User: The target is an ArsR family transcriptional regulator from Thermotoga.

Target sequence: MMNPTRLRILLLLSKKDMCVGKIAEILRMDQSAVSAQLKVLRHLNLVKAKRHGRYMRYKLNNKHVRNILREGFKYVLKTSQ

Starting binder: MKKKKEKRKELLEIFFKFADKFLDYIARINKALKQGKIDKKDYKEEIEKQYKKARKDLKKKFEKFERKKQD

Computed backbone of the complex, before any changes:
């Protein structure tokens, strides 16, 4: 089963590519904790990282995964409003 | 206000449960490719198949939720 924290990270990345700092800010988590989760997600080939200057930028590895997560979460937010 | 909060919480739980299973399966397919058990062509086909299946399943779960709220 996917760790709840990893799932939240994947949902954020379904909306926009982000660095560790931004993810940590949104989730109100320590950067080291987010970085550890991102390392697991990279090992599972669910995310990829690109160096951009001094920072690593993360994105979902598969467009179909991004699309299903984005559409499903969008529906949940729209219905609950 | 209370009705919207409860609906949101229930939908989030449905979606998270779905997403957990879907992502776990995708990770297993990713592992099979990495291990050489399937090639890139088979990987692409399986991902496409699972994407289509997951989309249909999620729509059914959301529709079932909406039907419950009518009663």
């Amino acid at each position: 089963m996917m760790n709840p924290t990893r799932l939240r990270i994947l949902l954020l990345l379904s909306k926009k590519d982000m660095c560790v700092g931004k993810i940590a800010e949104i989730l109100r988590m320590d950067q080291s904790a987010v970085s550890a989760q991102l390392k697991v997600l990279r090992h599972l080939n669910l995310v990829k990282a690109k160096r951009h200057g001094r920072y690593m930028r993360y994105k979902l590895n598969n467009k179909h995964v991004r699309n299903i997560l984005r559409e499903g979460f969008k529906y949940v937010l729209k219905t609950s409003q | 206000m209370k009705k919207k909060k409860e609906k949101r919480k229930e939908l989030l739980e449905i979606f998270f449960k779905f997403a957990d299973k879907f992502l776990d399966y995708i990770a297993r397919i990713n592992k099979a490719l990495k291990q050489g058990k399937i090639d890139k062509k088979d990987y692409k086909e399986e991902i496409e198949k699972q994407y289509k299946k997951a989309r249909k399943d999620l729509k059914k779960k959301f529709e079932k939720f909406e039907r419950k709220k009518q009663d």

Model: All the structures and effects discussed here come from computational predictions of the binding interface, not from measurements.

User: The first variant is p.Lys64Glu, in the binder's second helix, where the lysine has no stable contact with the target. What happens?

Model: The edit is predicted to be neutral, so the starting binder remains the working design. Glutamate makes no stable contact either, which probably explains why reversing the charge matters so little.

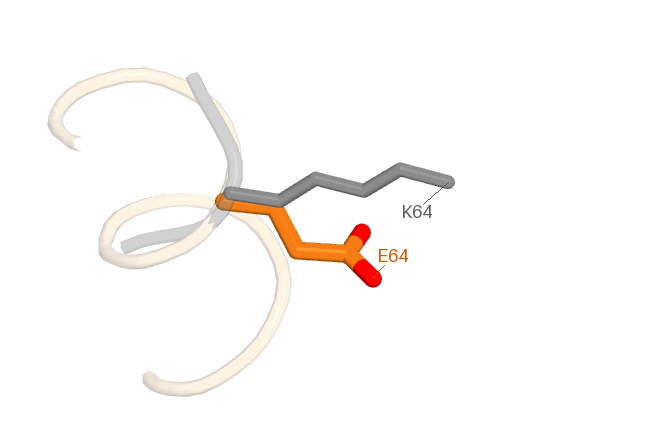
The p.Lys64Glu site, with no target residue near enough to draw; close-ups show old side chains in gray, new ones in orange and target residues in blue. These views use one predicted model apiece and draw its polar contacts as dashes; a bond that most other predictions lack is treated as absent in the text.

User: What about p.Lys44Glu/p.Glu48Lys, on the same helix? Lys44 has no lasting target contact, while Glu48 hydrogen-bonds to target His64.

Model: This pair is also predicted to be neutral and is not kept. Neither new residue engages the target, so the bond to His64 appears dispensable.

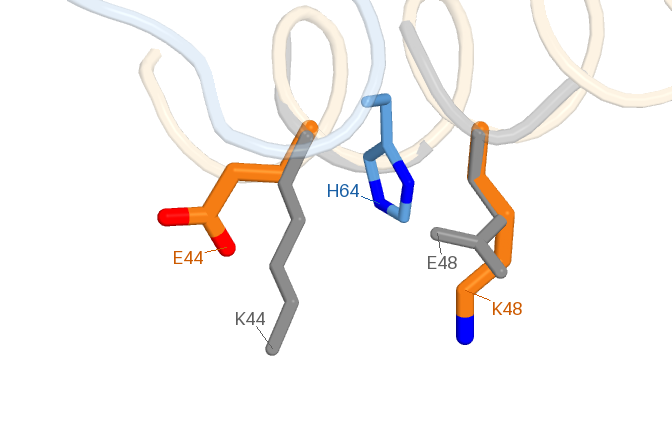
The p.Lys44Glu/p.Glu48Lys edits with target His64.

User: And p.Asp57Glu, at another second-helix position without a stable contact?

Model: The prediction is neutral, and Asp57 stays. The longer side chain still finds no partner. Binder Ala54 picks up target Ile68 and binder Leu12 loses target Phe73, with no apparent net effect.

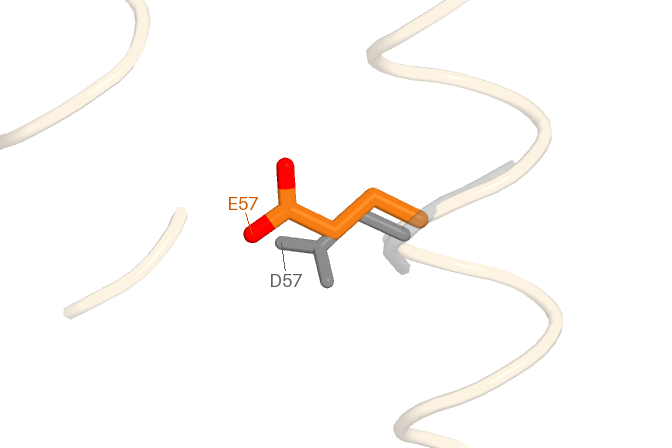
The p.Asp57Glu site, with no target residue near enough to draw.

User: Next is p.Phe18Glu/p.Lys60Arg/p.Phe62Arg/p.Glu66Leu. Phe18, in the first helix, rests on target Ile68. Lys60 has no stable partner, Phe62 covers target Gly72, Tyr75 and Val76, and Glu66 hydrogen-bonds to that tyrosine.

Model: The combination is predicted to be deleterious and is dropped. Arg62 retains only Tyr75, and the other new residues make no lasting contact. Replacing aromatic rings with charges beside a nonpolar surface is a plausible cause, though no single edit can be blamed.

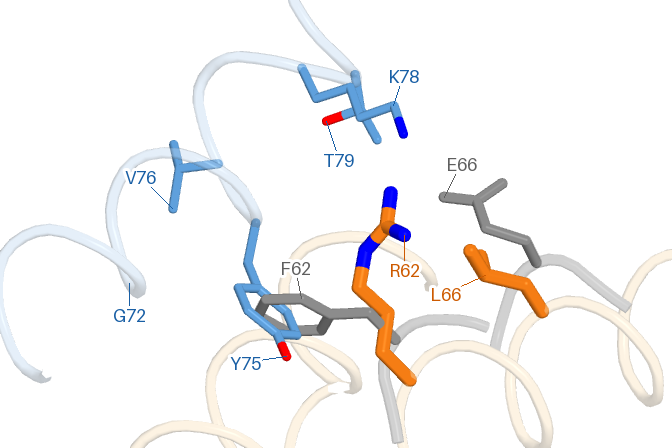
The p.Phe62Arg and p.Glu66Leu edits with target Gly72, Tyr75, Val76, Lys78 and Thr79.

User: How does p.Asn30Gln fare? This first-helix asparagine lies against target Asn45 and hydrogen-bonds to the backbone of target Leu44 and Asn45.

Model: It is predicted to be deleterious, so Asn30 stays. Glutamine keeps the same partners, and the local contacts do not explain the result. The extra methylene may nudge the binder, since distant contacts shift and binder Phe62 loses target Val76.

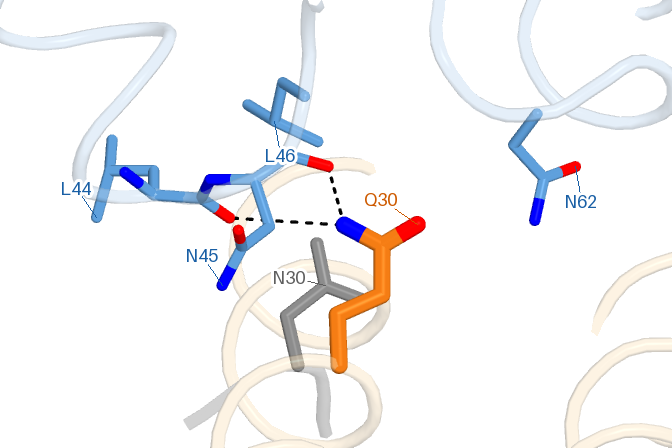
The p.Asn30Gln edit with target Leu44, Asn45, Leu46 and Asn62.

User: Consider p.Lys4Arg/p.Arg8Met/p.Asp24Tyr/p.Tyr51Phe. Binder Lys4 and Arg8 touch target Gln81 and Ser80, respectively. Asp24 grazes target Met1, and Tyr51 lies against target His64 and Ile68.

Model: The set is predicted to be deleterious and is discarded. Arg4 moves to Ser80, while the other new residues keep their predecessors' partners. Binder Glu48 loses its bond to His64, but that was tolerated earlier, so the cause is unclear.

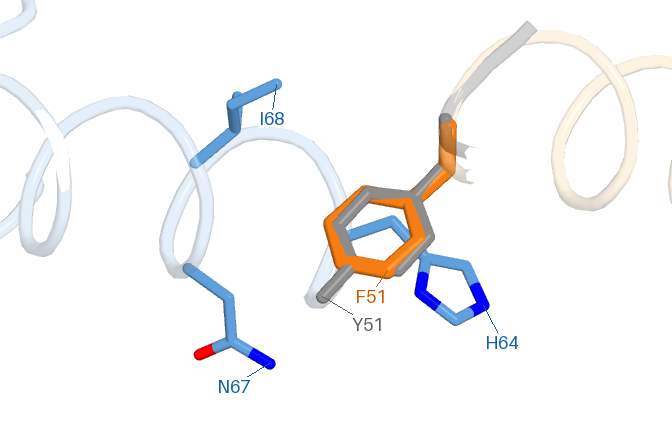
The p.Tyr51Phe edit with target His64, Asn67 and Ile68.

User: What of p.Asp20Ile/p.Phe22His, both in the first helix? Asp20 touches target Met2 and hydrogen-bonds to its backbone. Phe22 sits against target Val65 and Ile68.

Model: Together they are predicted to be strongly deleterious, and neither is kept. Ile20 still touches Met2 but has no side-chain group for hydrogen bonding, and the smaller, more polar His22 only brushes Ile68. Either loss could be responsible.

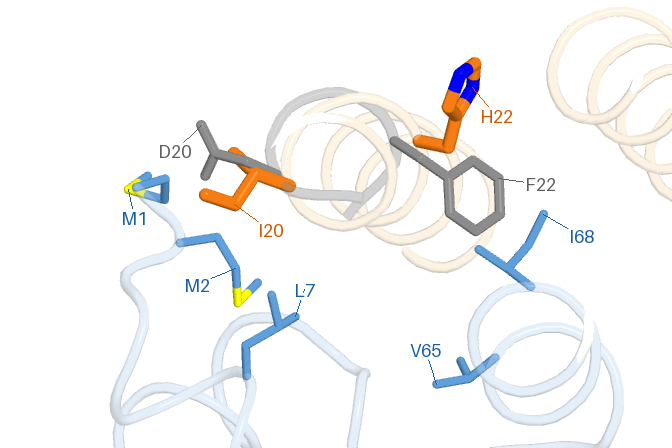
The p.Asp20Ile/p.Phe22His edits with target Met1, Met2, Leu7, Val65 and Ile68.

User: Now p.Phe15Met/p.Phe18Asn/p.Glu48Lys/p.Lys59Phe. Phe15, in the first helix, contacts target Leu11, Leu69, Gly72, Phe73 and Val76. Phe18 touches target Ile68, Glu48 bonds to target His64, and Lys59 has no stable partner.

Model: This variant is predicted to be beneficial, and all four edits enter the working design. Met15 lies against Gly72 and Phe73, while Asn18 and Lys48 only graze the old partners. Phe59 adds contact with target Glu71 and Tyr75, and binder Lys7 now hydrogen-bonds to the backbone of target Thr79. The new aromatic contact or a more pliable side chain at 15 may help, but their contributions cannot be separated.

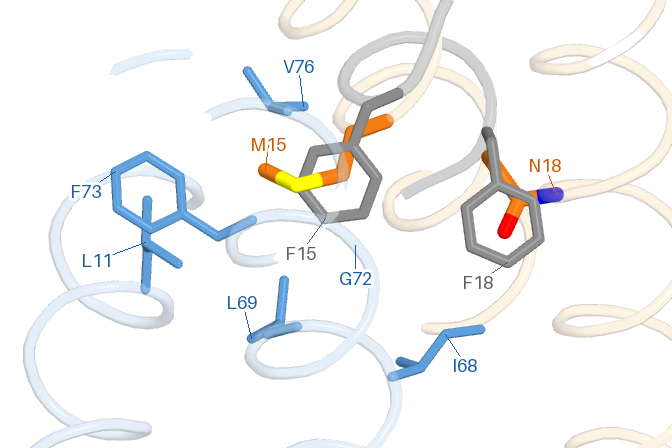
The p.Phe15Met and p.Phe18Asn edits with target Leu11, Ile68, Leu69, Gly72, Phe73 and Val76.

User: What about p.Lys4Phe/p.Leu12Ile/p.Asp24Glu/p.Tyr51Asn? Lys4 touches target Gln81, Leu12 meets target Phe73 and Val76, and Asp24 grazes target Met1. Tyr51 now lies along target His64, Asn67 and Ile68 and hydrogen-bonds to target Glu71.

Model: These edits are predicted to be strongly deleterious and are dropped. The binder can no longer be placed reliably on the target, so new contacts cannot be read. Losing the broad tyrosine ring is one plausible cause.

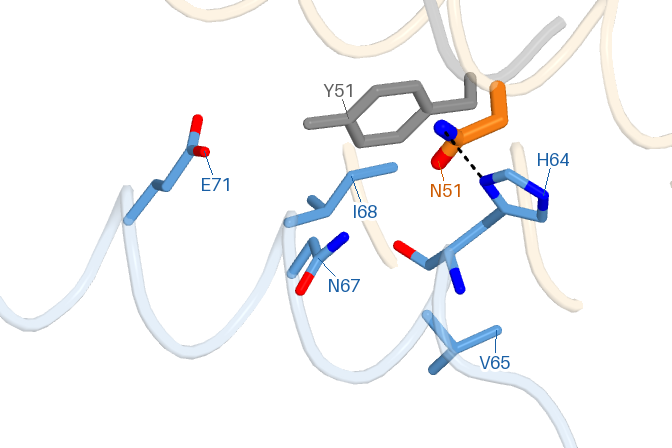
The p.Tyr51Asn edit with target His64, Val65, Asn67, Ile68 and Glu71.

User: Then comes p.Arg8Lys/p.Asp20Ala/p.Tyr43His/p.Phe62Arg. Binder Arg8 now hydrogen-bonds to target Ser80, and Asp20 touches target Met1 and Met2, bonding to the latter's backbone. Tyr43 skims target Asn62, and Phe62 covers target Gly72, Tyr75 and Val76.

Model: A strongly deleterious effect is predicted, leaving the working design unchanged. Lys8 shifts to target Thr79, Ala20 keeps Met2 without the bond, and His43 has no lasting contact. Arg62 trades the ring's packing for a bond to the backbone of target Glu71, probably a poor exchange, though the other losses may contribute.

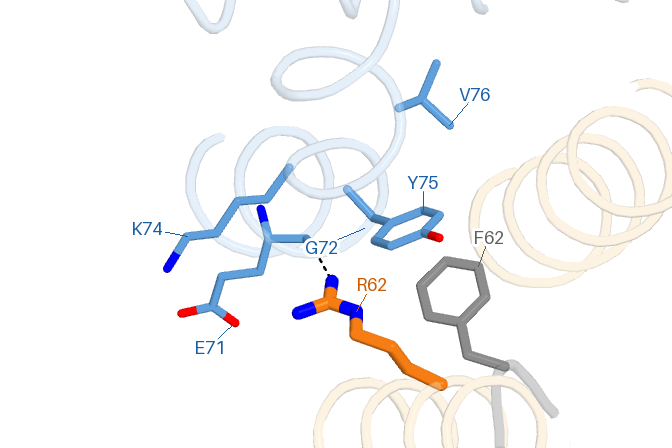
The p.Phe62Arg edit with target Glu71, Gly72, Lys74, Tyr75 and Val76.

User: How about p.Leu12Ile/p.Phe16Met? Leu12 meets target Phe73 and Val76, and Phe16, a helical turn along, meets target Leu7, Arg8 and Leu11.

Model: The pair is predicted to be strongly deleterious and is not kept. Ile12 retains only Val76, and Met16 only Leu7. Both remain hydrophobic, which suggests that shape and reach matter here: isoleucine branches close to the backbone, and methionine lacks a ring's broad face.

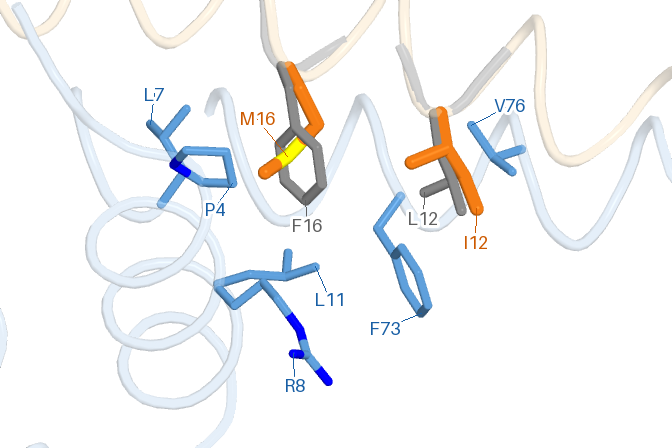
The p.Leu12Ile/p.Phe16Met edits with target Pro4, Leu7, Arg8, Leu11, Phe73 and Val76.

User: And p.Met15Phe/p.Phe62Arg? Met15 touches target Gly72 and Phe73, while Phe62 spans target Gly72, Tyr75 and Val76.

Model: This too is predicted to be strongly deleterious and is discarded. Phe15 contacts target Leu69, Gly72 and Val76, and Arg62 holds only Tyr75. Every variant with Arg62 has fared poorly, suggesting that this patch favors a nonpolar ring, although restoring Phe15 may share the cost.

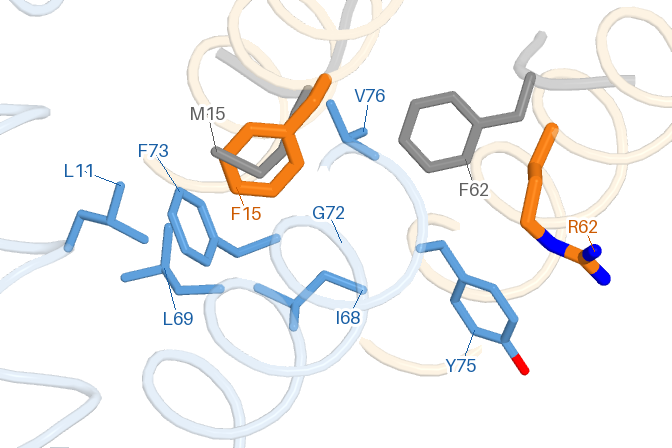
The p.Met15Phe/p.Phe62Arg edits with target Leu11, Ile68, Leu69, Gly72, Phe73, Tyr75 and Val76.

User: Next, p.Phe22Trp/p.Tyr51His. Phe22 sits against target His64, Val65 and Ile68. Tyr51 lies along target His64, Asn67 and Ile68 and bonds to target Glu71.

Model: The two are predicted to be strongly deleterious, so both original rings stay. Trp22 keeps the same partners. His51 still touches Ile68 and gains a hydrogen bond to His64, but loses Asn67 and Glu71. Histidine may be too short, and tryptophan may crowd their shared site.

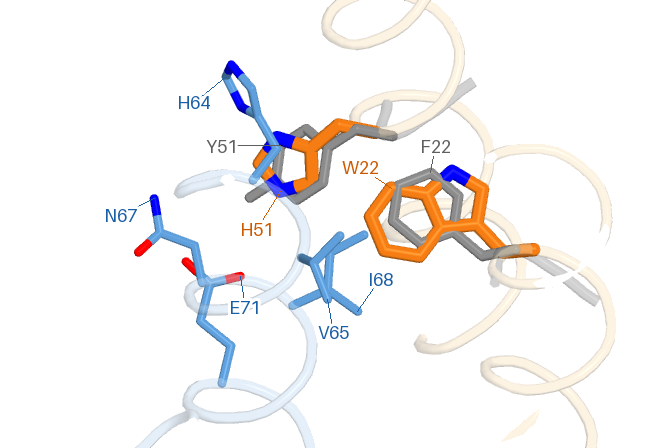
The p.Phe22Trp/p.Tyr51His edits with target His64, Val65, Asn67, Ile68 and Glu71.

User: What does p.Met15Leu/p.Ile26Val do? Met15 touches target Gly72 and Phe73, and Ile26, further along the first helix, touches target Leu46.

Model: The prediction is beneficial, and both edits join the working design. Leu15 keeps methionine's partners, while the smaller Val26 reaches target Val65 as well as Leu46. Leucine's lower flexibility or a closer fit at 26 could account for the gain.

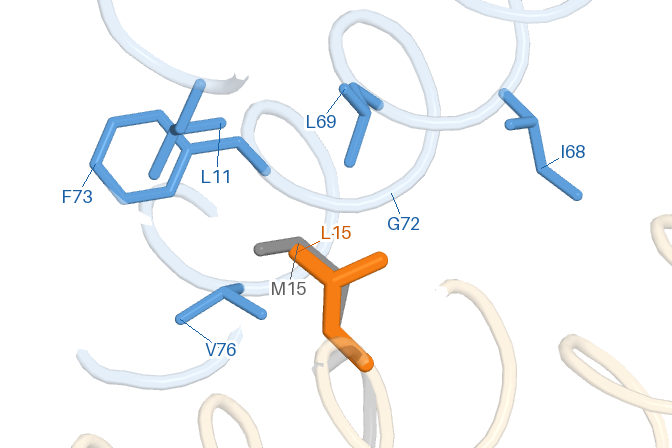
The p.Met15Leu edit with target Leu11, Ile68, Leu69, Gly72, Phe73 and Val76.

User: Now p.Leu15Ile/p.Phe16Lys/p.Phe22Leu/p.Leu58Ile. On the target, Leu15 meets Gly72 and Phe73; Phe16 meets Leu7, Arg8 and Leu11; Phe22 meets His64, Val65 and Ile68; and Leu58 grazes Ile68 and Gly72.

Model: This set is predicted to be strongly deleterious and is dropped. No trustworthy bound arrangement emerges. Removing two rings while placing a positive charge near the target's leucines and Arg8 is a likely, though unproven, explanation.

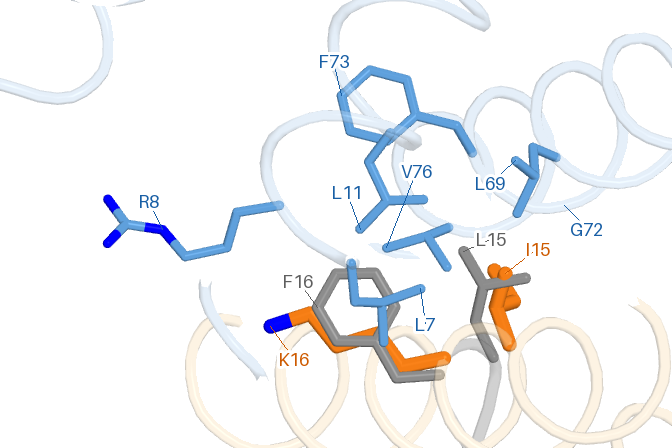
The p.Leu15Ile and p.Phe16Lys edits with target Leu7, Arg8, Leu11, Leu69, Gly72, Phe73 and Val76.

User: What about p.Arg8Gln/p.Leu12Met? Binder Arg8 touches and hydrogen-bonds to target Ser80, and Leu12 contacts target Phe73 and Val76.

Model: The pair is predicted to be neutral and is not carried forward. Gln8 touches Ser80 without the bond, which suggests that the bond is optional. Met12 keeps both partners, perhaps because it shares leucine's lack of a branch next to the backbone.

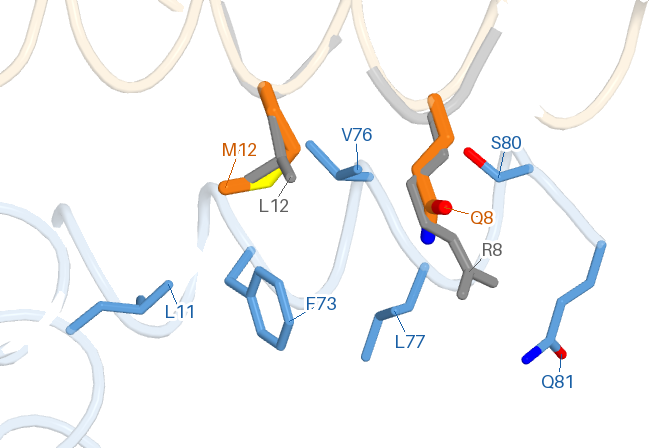
The p.Arg8Gln/p.Leu12Met edits with target Leu11, Phe73, Val76, Leu77, Ser80 and Gln81.

User: And p.Arg8Asn/p.Tyr51His? Binder Arg8 bonds to target Ser80, and Tyr51 lies along target His64, Asn67 and Ile68.

Model: These are predicted to be deleterious, and neither is kept. Asn8 touches Ser80 without bonding, His51 bonds to His64 but loses Asn67, and binder Leu12 slips off target Val76. Since the variant with Gln8 tolerated losing the Ser80 bond, His51 is the likelier cause, though the shorter asparagine may also matter.

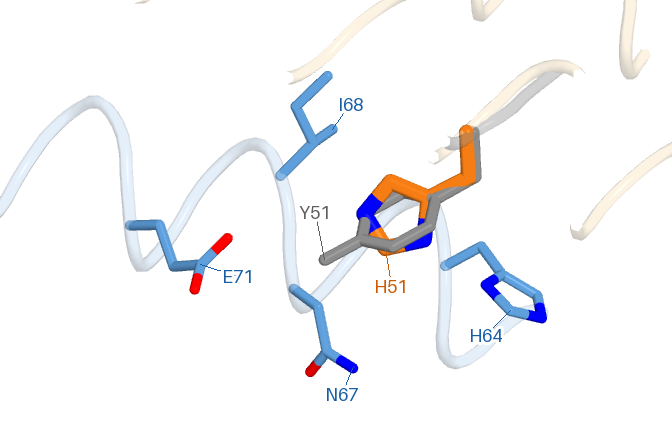
The p.Tyr51His edit with target His64, Asn67, Ile68 and Glu71.

User: How does p.Leu23Ile fare? This first-helix leucine contacts target Met2, Leu10 and Val65.

Model: The edit is predicted to be beneficial and enters the working design. Ile23 keeps Leu10 and Val65 and exchanges Met2 for target Leu46. Binder Leu15 also gains target Val76, and binder Asp20 gains target Leu7. With size unchanged, the different branching probably seats the helix better in this nonpolar patch.

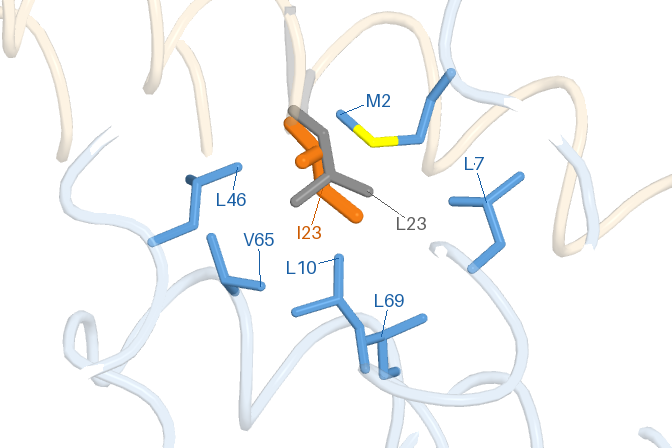
The p.Leu23Ile edit with target Met2, Leu7, Leu10, Leu46, Val65 and Leu69.

User: What about its neighbor, p.Asp24Asn? The aspartate rests against target Met1.

Model: A neutral effect is predicted, so Asp24 stays. Asn24 only brushes Met1, suggesting that neither the charge nor this peripheral contact matters much.

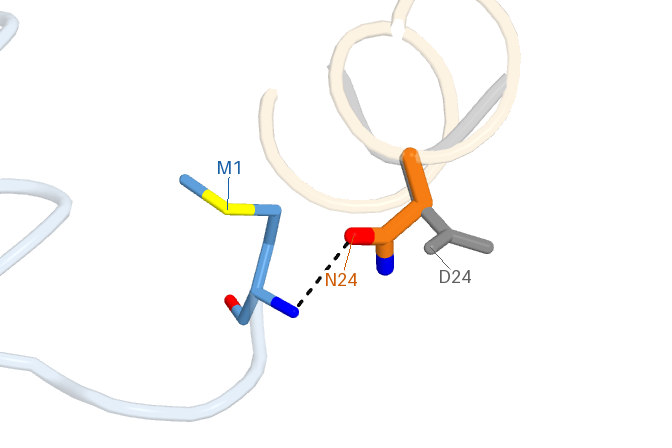
The p.Asp24Asn edit with target Met1.

User: Which design comes out best, and what does this target want from a binder?

Model: The best carries p.Phe15Leu/p.Phe18Asn/p.Leu23Ile/p.Ile26Val/p.Glu48Lys/p.Lys59Phe. It is predicted to be far better than the start, with a confidently modelled interface.

Final binder: MKKKKEKRKELLEILFKNADKFIDYVARINKALKQGKIDKKDYKEEIKKQYKKARKDLFKKFEKFERKKQD

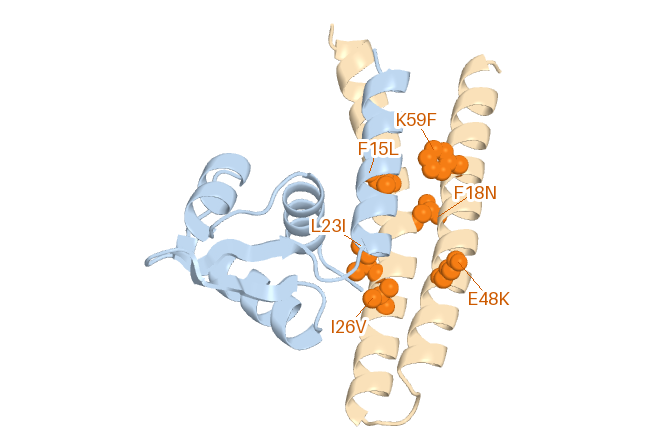
The final complex, with the target in pale blue, the binder in pale orange and side chains that differ from the start as orange spheres.

The predictions favor a well-fitted hydrophobic face on the binder's first helix. Leucine or methionine at 12 and leucine at 15 suit the target's Gly72, Phe73 and Val76 surface, while Ile23 and Val26 suit the patch formed by target Leu10, Leu46 and Val65.

They also favor aromatic rings around this face: binder Phe16 against target Leu7, Arg8 and Leu11, Phe22 and Tyr51 by target His64 and Ile68, and Phe59 and Phe62 by target Tyr75. Short polar residues suit the target's loops, with binder Asp20 bonding to the backbone of Met2, and binder Asn30 to that of Leu44 and Asn45. Binder positions 24, 44, 48, 57 and 64 tolerate at least some polar substitutions.

The predictions argue against glutamine at binder position 30, isoleucine at 12, arginine at 62, and replacing Phe16, Asp20, Phe22 or Tyr51. Of these preferences and warnings, those for Ile23 and Asn30 are the firmest, because each rests on an edit made alone.